The target is the endoribonuclease YoeB: MKQSNWQVKMVRSARGDLKKVRQSYLRDTFSEILATLKTNPFEETQSFEKLTPPAAGKYSRRLNGQHRVVYKVDKAKQIVTILSLSAWPHYK

The starting binder is a nanobody, numbered sequentially along its chain rather than by an antibody scheme: EVQLVESGGGLVQTGDSLRLSCAASGSTPGIVVMAWFRQAPGKQRELVARVNIKLETYYADFAKVRFTISRDTAKQTVYLQMSSLRPEDTAVYYCAVVKGFDWYWGQGTQVTVSS

The two are predicted to dock like this:
Amino acid sequence: MKQSNWQVKMVRSARGDLKKVRQSYLRDTFSEILATLKTNPFEETQSFEKLTPPAAGKYSRRLNGQHRVVYKVDKAKQIVTILSLSAWPHYK
Amino acid sequence: EVQLVESGGGLVQTGDSLRLSCAASGSTPGIVVMAWFRQAPGKQRELVARVNIKLETYYADFAKVRFTISRDTAKQTVYLQMSSLRPEDTAVYYCAVVKGFDWYWGQGTQVTVSS
Repeated sequence: MKQSNWQVKMVRSARGDLKKVRQSYLRDTFSEILATLKTNPFEETQSFEKLTPPAAGKYSRRLNGQHRVVYKVDKAKQIVTILSLSAWPHYK
Repeated sequence: EVQLVESGGGLVQTGDSLRLSCAASGSTPGIVVMAWFRQAPGKQRELVARVNIKLETYYADFAKVRFTISRDTAKQTVYLQMSSLRPEDTAVYYCAVVKGFDWYWGQGTQVTVSS
């Protein structure tokens, strides 16, 4: 049976942050965000936001009031790449 | 390492209700999300609803009014109450869970709604 259509990858720097998230109260929220990314990275949940500038093709979802998952999407290959798990300023 | 067994599917008439159940067994500690997906003939699998360990839910638009997901964490079981069924709800319904960073899937249960 075919599963979700999106492959999710992480840049190396985000993998370090992943260890911190896994050991924190944010672990389960991150797992839910990851599940969403694997099925529909454009789902309008989890405070979904397309980041400025739009041409950068970056999106975010909220882990909590201070932390976001920032990612980019390659629609043609159906690949999501997680760029950051830390507190990213909204003013980019 | 996680086994999922769906039950409750069947043939019903337009307007009927069904309750799907899915029990998780095996390596179940760490299940964060339990969910239902469906796949109609010739279509791609789509999310119906999911629920996390805080019992927060998300529903696809087509499911918001007529379907209710619930979770019994002690039994590691997720339910989908489907009401006011329509022929377009005909599909194989799949239970799925997220453990760690992976999805685990059941074999599916057929729901067929006749007009």

The site is a helical stretch of YoeB from Asp28 to Thr39, with the loop residues Glu43, Thr45 and Gln46 and, near the N-terminus, Gln3. At the start, the binder's CDR1 lies against target Asp28 and Ser31, CDR2 meets Glu32, Thr36, Glu43 and Thr45, and CDR3 covers the surface around Leu34, Ala35 and Lys38.

Every complex here is a model, and every binding outcome is a prediction drawn from it. Each candidate carries replacements in the binder and is ranked against the template, the best design up to that point.

Phenylalanine 101 to isoleucine, in CDR3, ranks higher and becomes the template. Ile101 covers the same largely hydrophobic patch as the ring did, formed by target Leu18, Arg22, Phe30 and Leu34, although the backbone hydrogen bond to Lys38 goes. The binder's Val98 and Trp105 gain contact with target Ser31 and Lys38, respectively, so the smaller side chain may let the loop settle more comfortably.

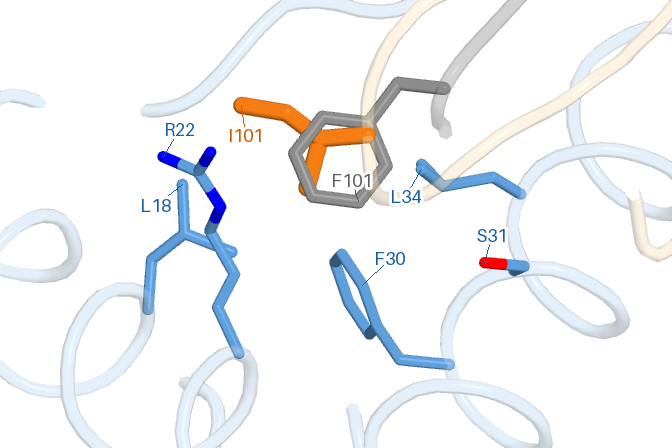
Phenylalanine 101 (gray, old) to isoleucine (orange, new), with target Leu18, Arg22, Phe30, Ser31 and Leu34 in blue. In every panel, a dashed line is a polar contact in that particular model; the text follows the consensus of the predictions, so the two can differ.

Valine 98 to alanine, glycine 100 to glutamate and isoleucine 101 to arginine together rank lower. The pose shifts, and Ala98 gives up target Ser31, only grazing Ala35. Glu100 keeps the backbone hydrogen bond to Ser31. Arg101 retains just Leu34 of the hydrophobic patch and brings a positive charge near target Arg22. Repulsion and thinner packing could both contribute.

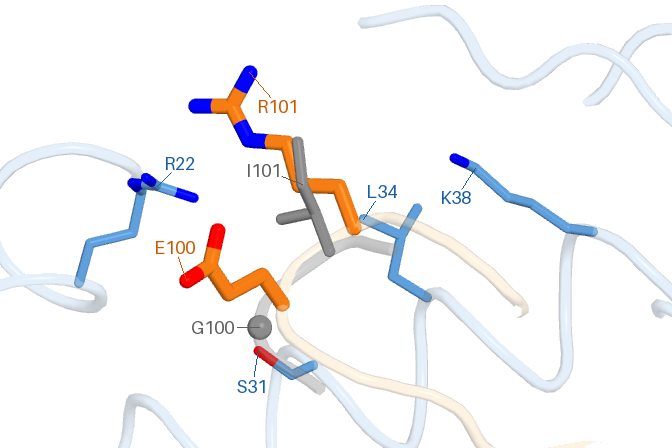
Isoleucine 101 to arginine and glycine 100 to glutamate near target Arg22, Ser31, Leu34 and Lys38, with the old binder laid onto the new pose.

With valine 98 to phenylalanine, the candidate ranks higher and takes over as template. Valine met only target Ser31, whereas the ring extends across Ser31, Leu34 and Ala35. Serine and alanine are small, which probably leaves room for a flat, nonpolar group on the helix. The binder also repositions, and its Asn52 gains a hydrogen bond to target Glu32.

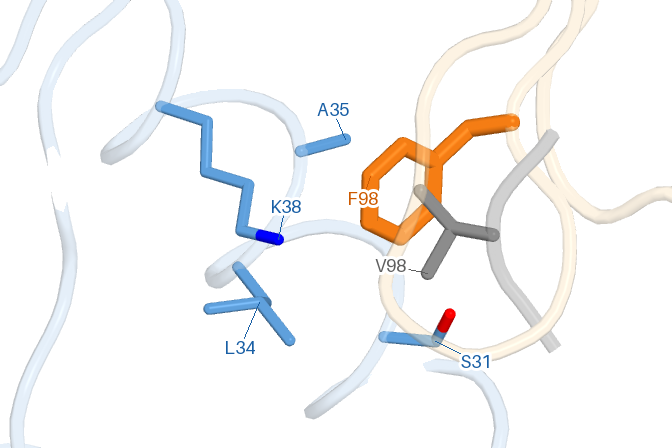
Valine 98 to phenylalanine beside target Ser31, Leu34, Ala35 and Lys38.

Phenylalanine 98 to glycine ranks far lower. The ring that lay over target Ser31, Leu34 and Ala35 is gone, and the model no longer places the binder with confidence. This suggests that the side chain anchors CDR3, though glycine's flexibility may also matter.

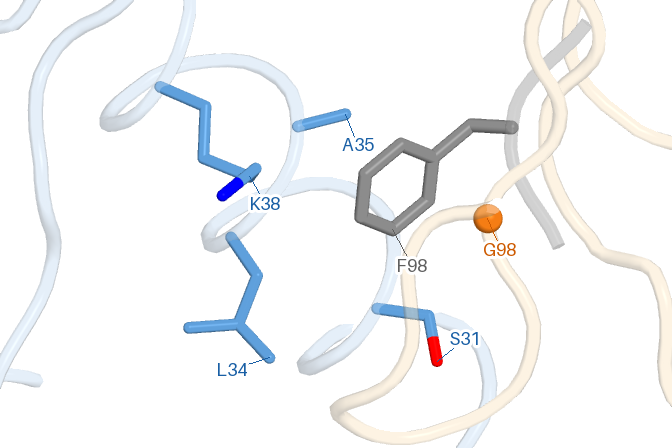
Phenylalanine 98 to glycine, with target Ser31, Leu34, Ala35 and Lys38.

In CDR1, valine 32 to arginine ranks lower. Valine sat against target Ser31 and Glu32; arginine instead forms a salt bridge with Asp28, but also approaches the target's Arg27. The neighboring like charge and the lost packing plausibly outweigh the new pairing.

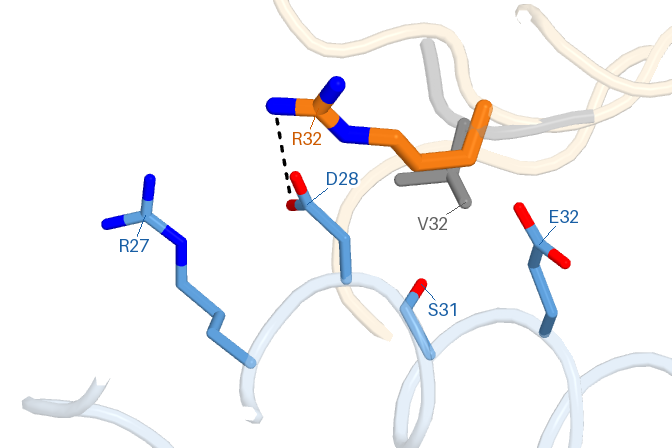
Valine 32 to arginine among target Arg27, Asp28, Ser31 and Glu32.

A candidate combining arginine 50 to histidine, asparagine 52 to aspartate and tyrosine 58 to asparagine, all in CDR2, ranks lower. His50 and Asn58 each hydrogen-bond to target Glu43, but Arg50's salt bridge to it is lost. Asp52 sets a negative charge beside target Glu32, where asparagine made a hydrogen bond. Both charge changes look ill suited to this acidic surface, though neither is tested alone.

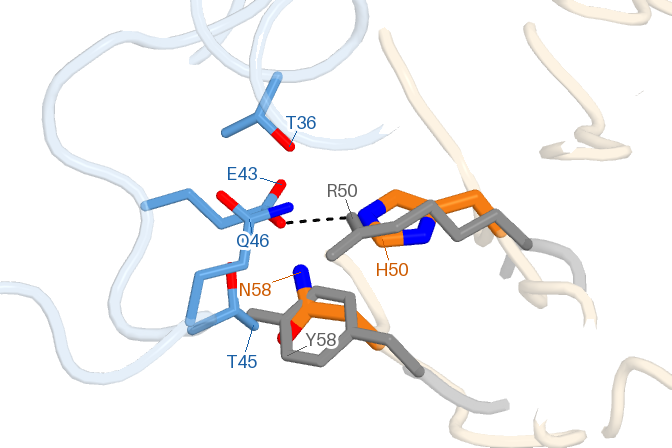
Tyrosine 58 to asparagine and arginine 50 to histidine near target Thr36, Glu43, Thr45 and Gln46.

The ranking is lower for isoleucine 53 to serine with phenylalanine 98 to proline and isoleucine 101 to valine. Ser53 leaves target Asp28, and Pro98 merely brushes Ala35 and Lys38. In the altered pose, Val101 lies on target Val8 and Met10 instead of Leu34. Losing the ring at 98 is a likely contributor, given the glycine result.

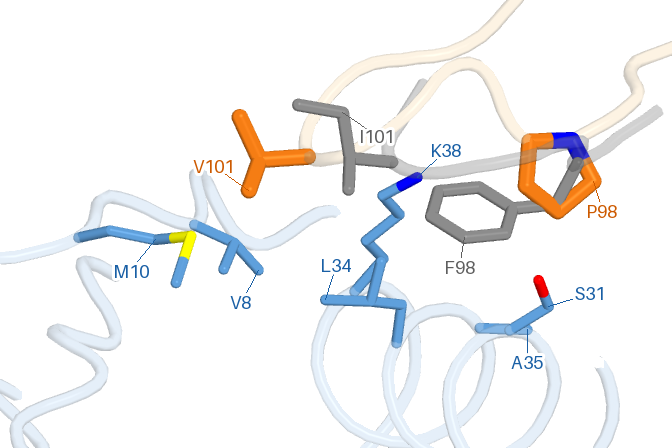
Isoleucine 101 to valine and phenylalanine 98 to proline, with the old binder laid onto the new pose, near target Val8, Met10, Ser31, Leu34, Ala35 and Lys38.

Asparagine 52 to serine, tyrosine 58 to tryptophan and phenylalanine 98 to tryptophan together rank far lower. Ser52 loses the hydrogen bond to target Glu32, while Trp58 still covers Glu43 and Thr45. Trp98 hydrogen-bonds to target Ser31 and rests on Leu34, Ala35 and Lys38, but the pose moves, and the binder's Ile101 and Trp103 lose packing. The larger rings may displace their neighbors; no single replacement can be blamed.

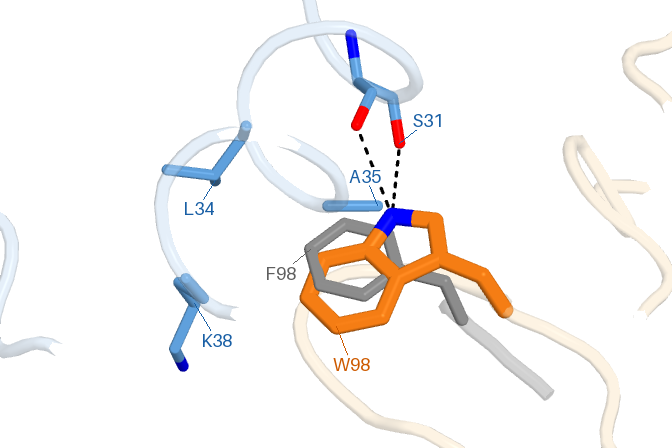
Phenylalanine 98 to tryptophan beside target Ser31, Leu34, Ala35 and Lys38.

Lysine 54 to arginine, in CDR2, ranks level with the template and is not kept. Lysine had no stable partner, and arginine forms a salt bridge with target Glu32. An exposed ion pair competes with water, which may be why it adds so little here.

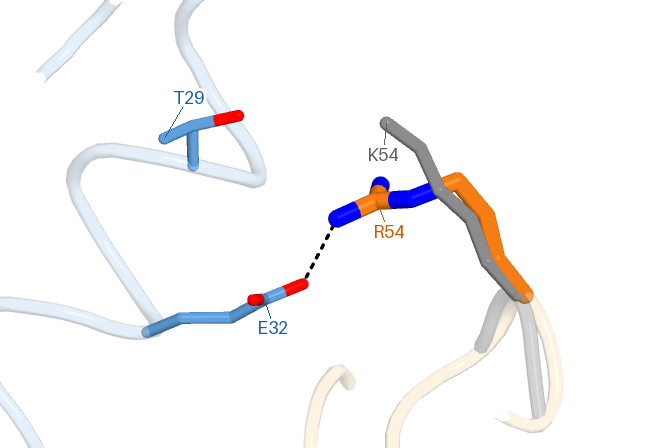
Lysine 54 to arginine near target Thr29 and Glu32.

Proline 29 to phenylalanine leaves the ranking about where it was, and the template stays. Neither side chain at this CDR1 position holds a contact with the target, so the added ring apparently has nothing to bury against.

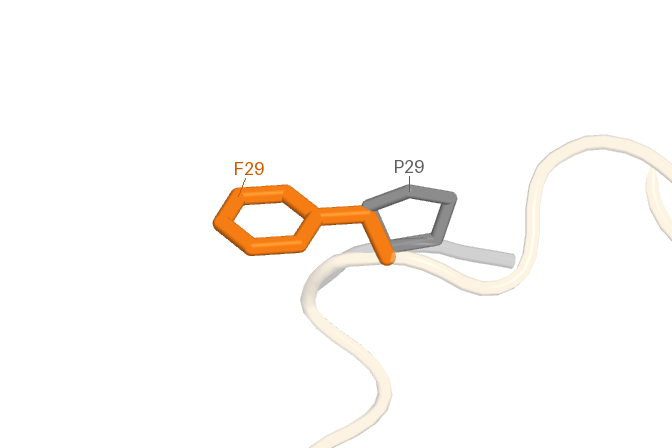
Proline 29 to phenylalanine, with no target residue close enough to be drawn.

On its own, isoleucine 53 to serine ranks about the same and is not adopted. Isoleucine's contact with target Asp28 disappears at little predicted cost, as might be expected of a nonpolar group against an acidic one. This points to the CDR3 replacements as the trouble in the earlier candidate containing Ser53.

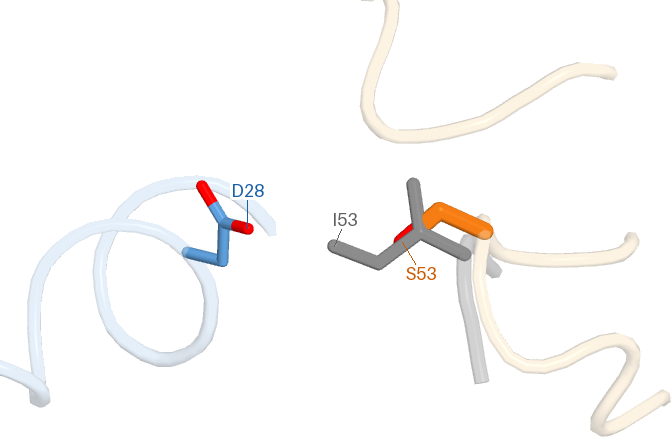
Isoleucine 53 to serine beside target Asp28.

Valine 33 to lysine, isoleucine 53 to glutamate and aspartate 102 to glutamine yield a candidate that ranks far lower. No reliable pose emerges, so only the old contacts offer clues. Glu53 would put an acid near target Asp28, Gln102 cannot keep the salt bridge to Lys38, and Lys33 may be too long for a spot where valine just skimmed Glu32.

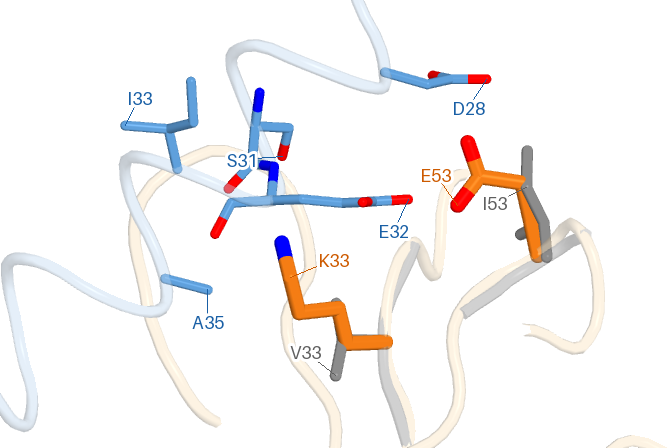
Valine 33 to lysine and isoleucine 53 to glutamate, laid onto the earlier design's pose, near target Asp28, Ser31, Glu32, Ile33 and Ala35.

Arginine 50 to tyrosine, isoleucine 101 to tyrosine and tryptophan 103 to phenylalanine rank far lower as a set. Tyr50 trades the salt bridge with target Glu43 for glancing contacts. Phe103 still meets target Ala35 but loses Thr39 and, lacking the indole NH, the hydrogen bond to Ala35's backbone. Tyr101 adds contact with target Arg22 and Phe30, which does not appear to compensate.

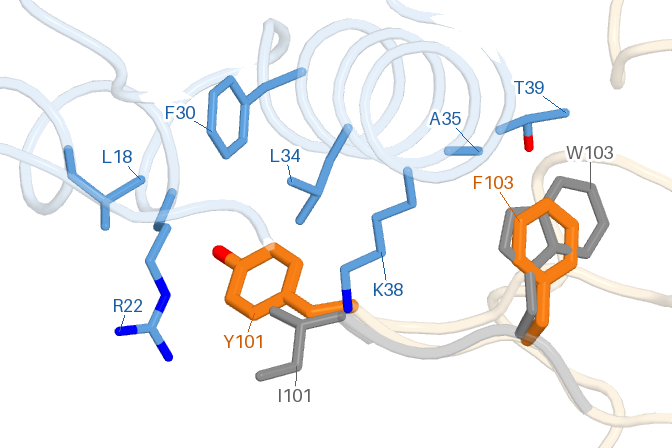
Isoleucine 101 to tyrosine and tryptophan 103 to phenylalanine, with target Leu18, Arg22, Phe30, Leu34, Ala35, Lys38 and Thr39.

The ranking barely moves with aspartate 102 to glutamate, in CDR3, so aspartate stays. The longer side chain keeps its charge but no longer holds the salt bridge to target Lys38. That particular pairing therefore seems dispensable.

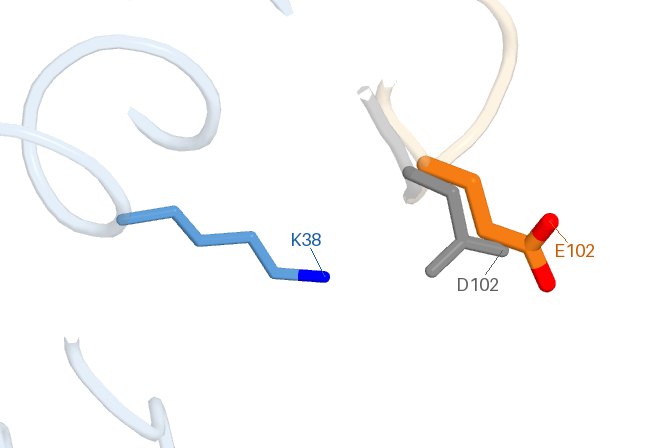
Aspartate 102 to glutamate near target Lys38.

Isoleucine 53 to lysine, lysine 54 to arginine and isoleucine 101 to alanine together rank higher, and all three enter the template. Lys53 keeps the contact with target Asp28 and adds a salt bridge, while Arg54 pairs with Glu32. Ala101 gives up target Leu34 but retains the backbone hydrogen bond to Lys38 that isoleucine made in the previous template. Better charge matching is a plausible explanation, but Arg54 alone made no difference, and Lys53 and Ala101 are not separated.

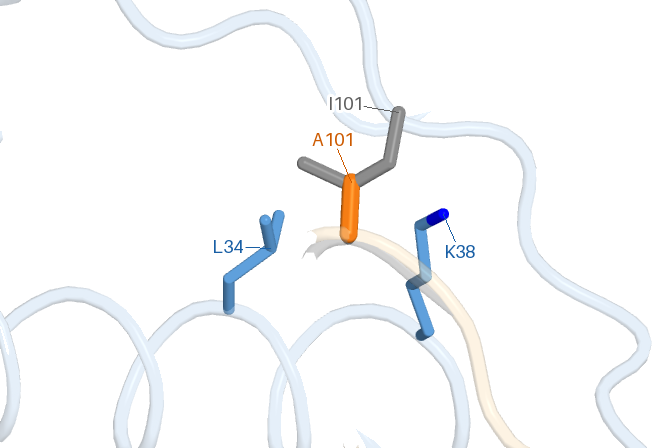
Isoleucine 101 to alanine beside target Leu34 and Lys38.

Arginine 54 to lysine, phenylalanine 98 to valine and alanine 101 to phenylalanine, each a return to the starting residue, rank far lower. The salt bridge from 54 to target Glu32 goes, and Val98 touches only Ala35. Phe101 spreads over target Leu18, Arg22, Phe30, Ser31 and Leu34, yet loses the backbone bond to Lys38. In line with the single replacements, a ring seems more useful at 98 than at 101.

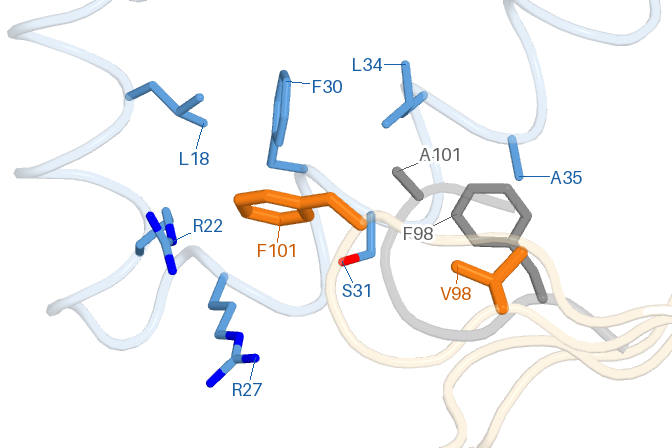
Alanine 101 to phenylalanine and phenylalanine 98 to valine, with target Leu18, Arg22, Arg27, Phe30, Ser31, Leu34 and Ala35.

A lower rank follows arginine 50 to glycine, arginine 54 to lysine and tyrosine 58 to serine. The salt bridges to target Glu43 and Glu32 both vanish, and Ser58 hardly reaches Thr45, where tyrosine covered both it and Glu43. CDR2 probably loses much of its hold on the target loop.

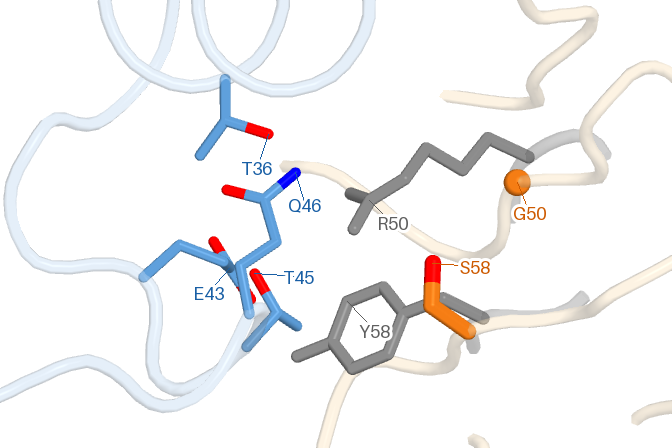
Tyrosine 58 to serine and arginine 50 to glycine near target Thr36, Glu43, Thr45 and Gln46.

In the template carrying Lys53, Arg54 and Ala101, phenylalanine 98 to glycine ranks far lower. Gly98 makes no lasting contact where the ring covered target Ser31, Leu34 and Ala35. The binder shifts, and its Ala101 loses the backbone bond to target Lys38. The added CDR2 charge does not seem able to stand in for this packing.

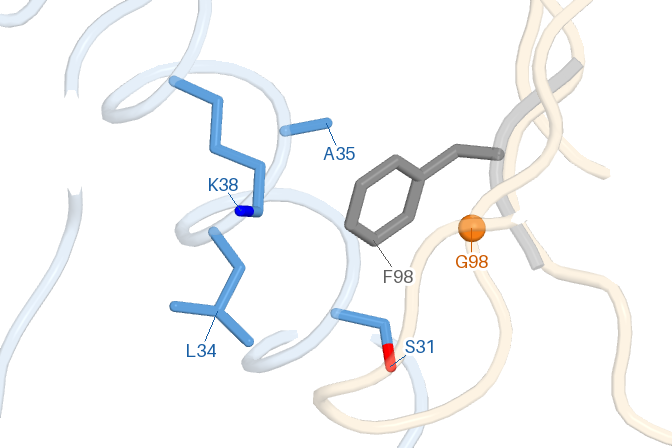
Phenylalanine 98 to glycine, shown with target Ser31, Leu34, Ala35 and Lys38.

The best design overall carries Lys53, Arg54, Phe98 and Ala101, ranks far higher than the start and has a confidently modeled interface: EVQLVESGGGLVQTGDSLRLSCAASGSTPGIVVMAWFRQAPGKQRELVARVNKRLETYYADFAKVRFTISRDTAKQTVYLQMSSLRPEDTAVYYCAVFKGADWYWGQGTQVTVSS

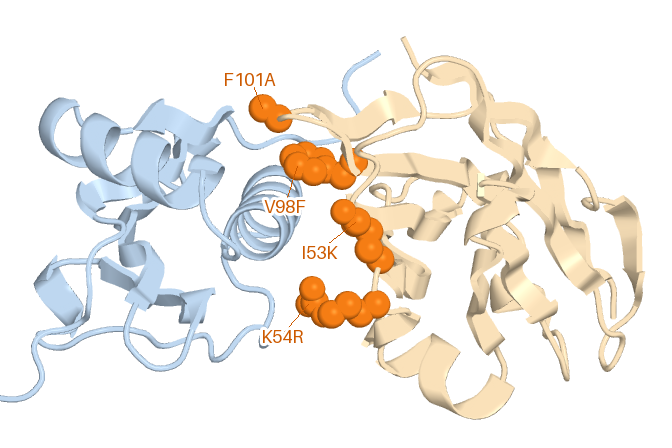
The whole final complex, with the target pale blue, the binder pale orange and side chains that differ from the start as orange spheres.

For this face of YoeB, the predictions most clearly favor phenylalanine at binder position 98, lying across target Ser31, Leu34 and Ala35. Every candidate that replaces it ranks lower, including the one with tryptophan. Position 101 appears to do better with a smaller nonpolar residue, isoleucine or alanine, than with a ring. Trp103 is worth keeping against target Ala35 and Thr39, as is the compact Val32 against the helix.

In CDR2, the predictions favor positive charges and hydrogen-bond donors facing the target's acids: Arg50 at Glu43, Lys53 at Asp28, and Asn52 and Arg54 at Glu32, with Tyr58 covering Glu43 and Thr45. Support for these comes mostly from combined replacements, and an extra salt bridge does not by itself ensure a higher rank. Binder position 29 and the choice of acid at 102 seem to matter little. The things to avoid are a stripped-down side chain at 98, acids at 52 or 53, and arginines at 32 or 101, where they approach the target's own Arg27 and Arg22.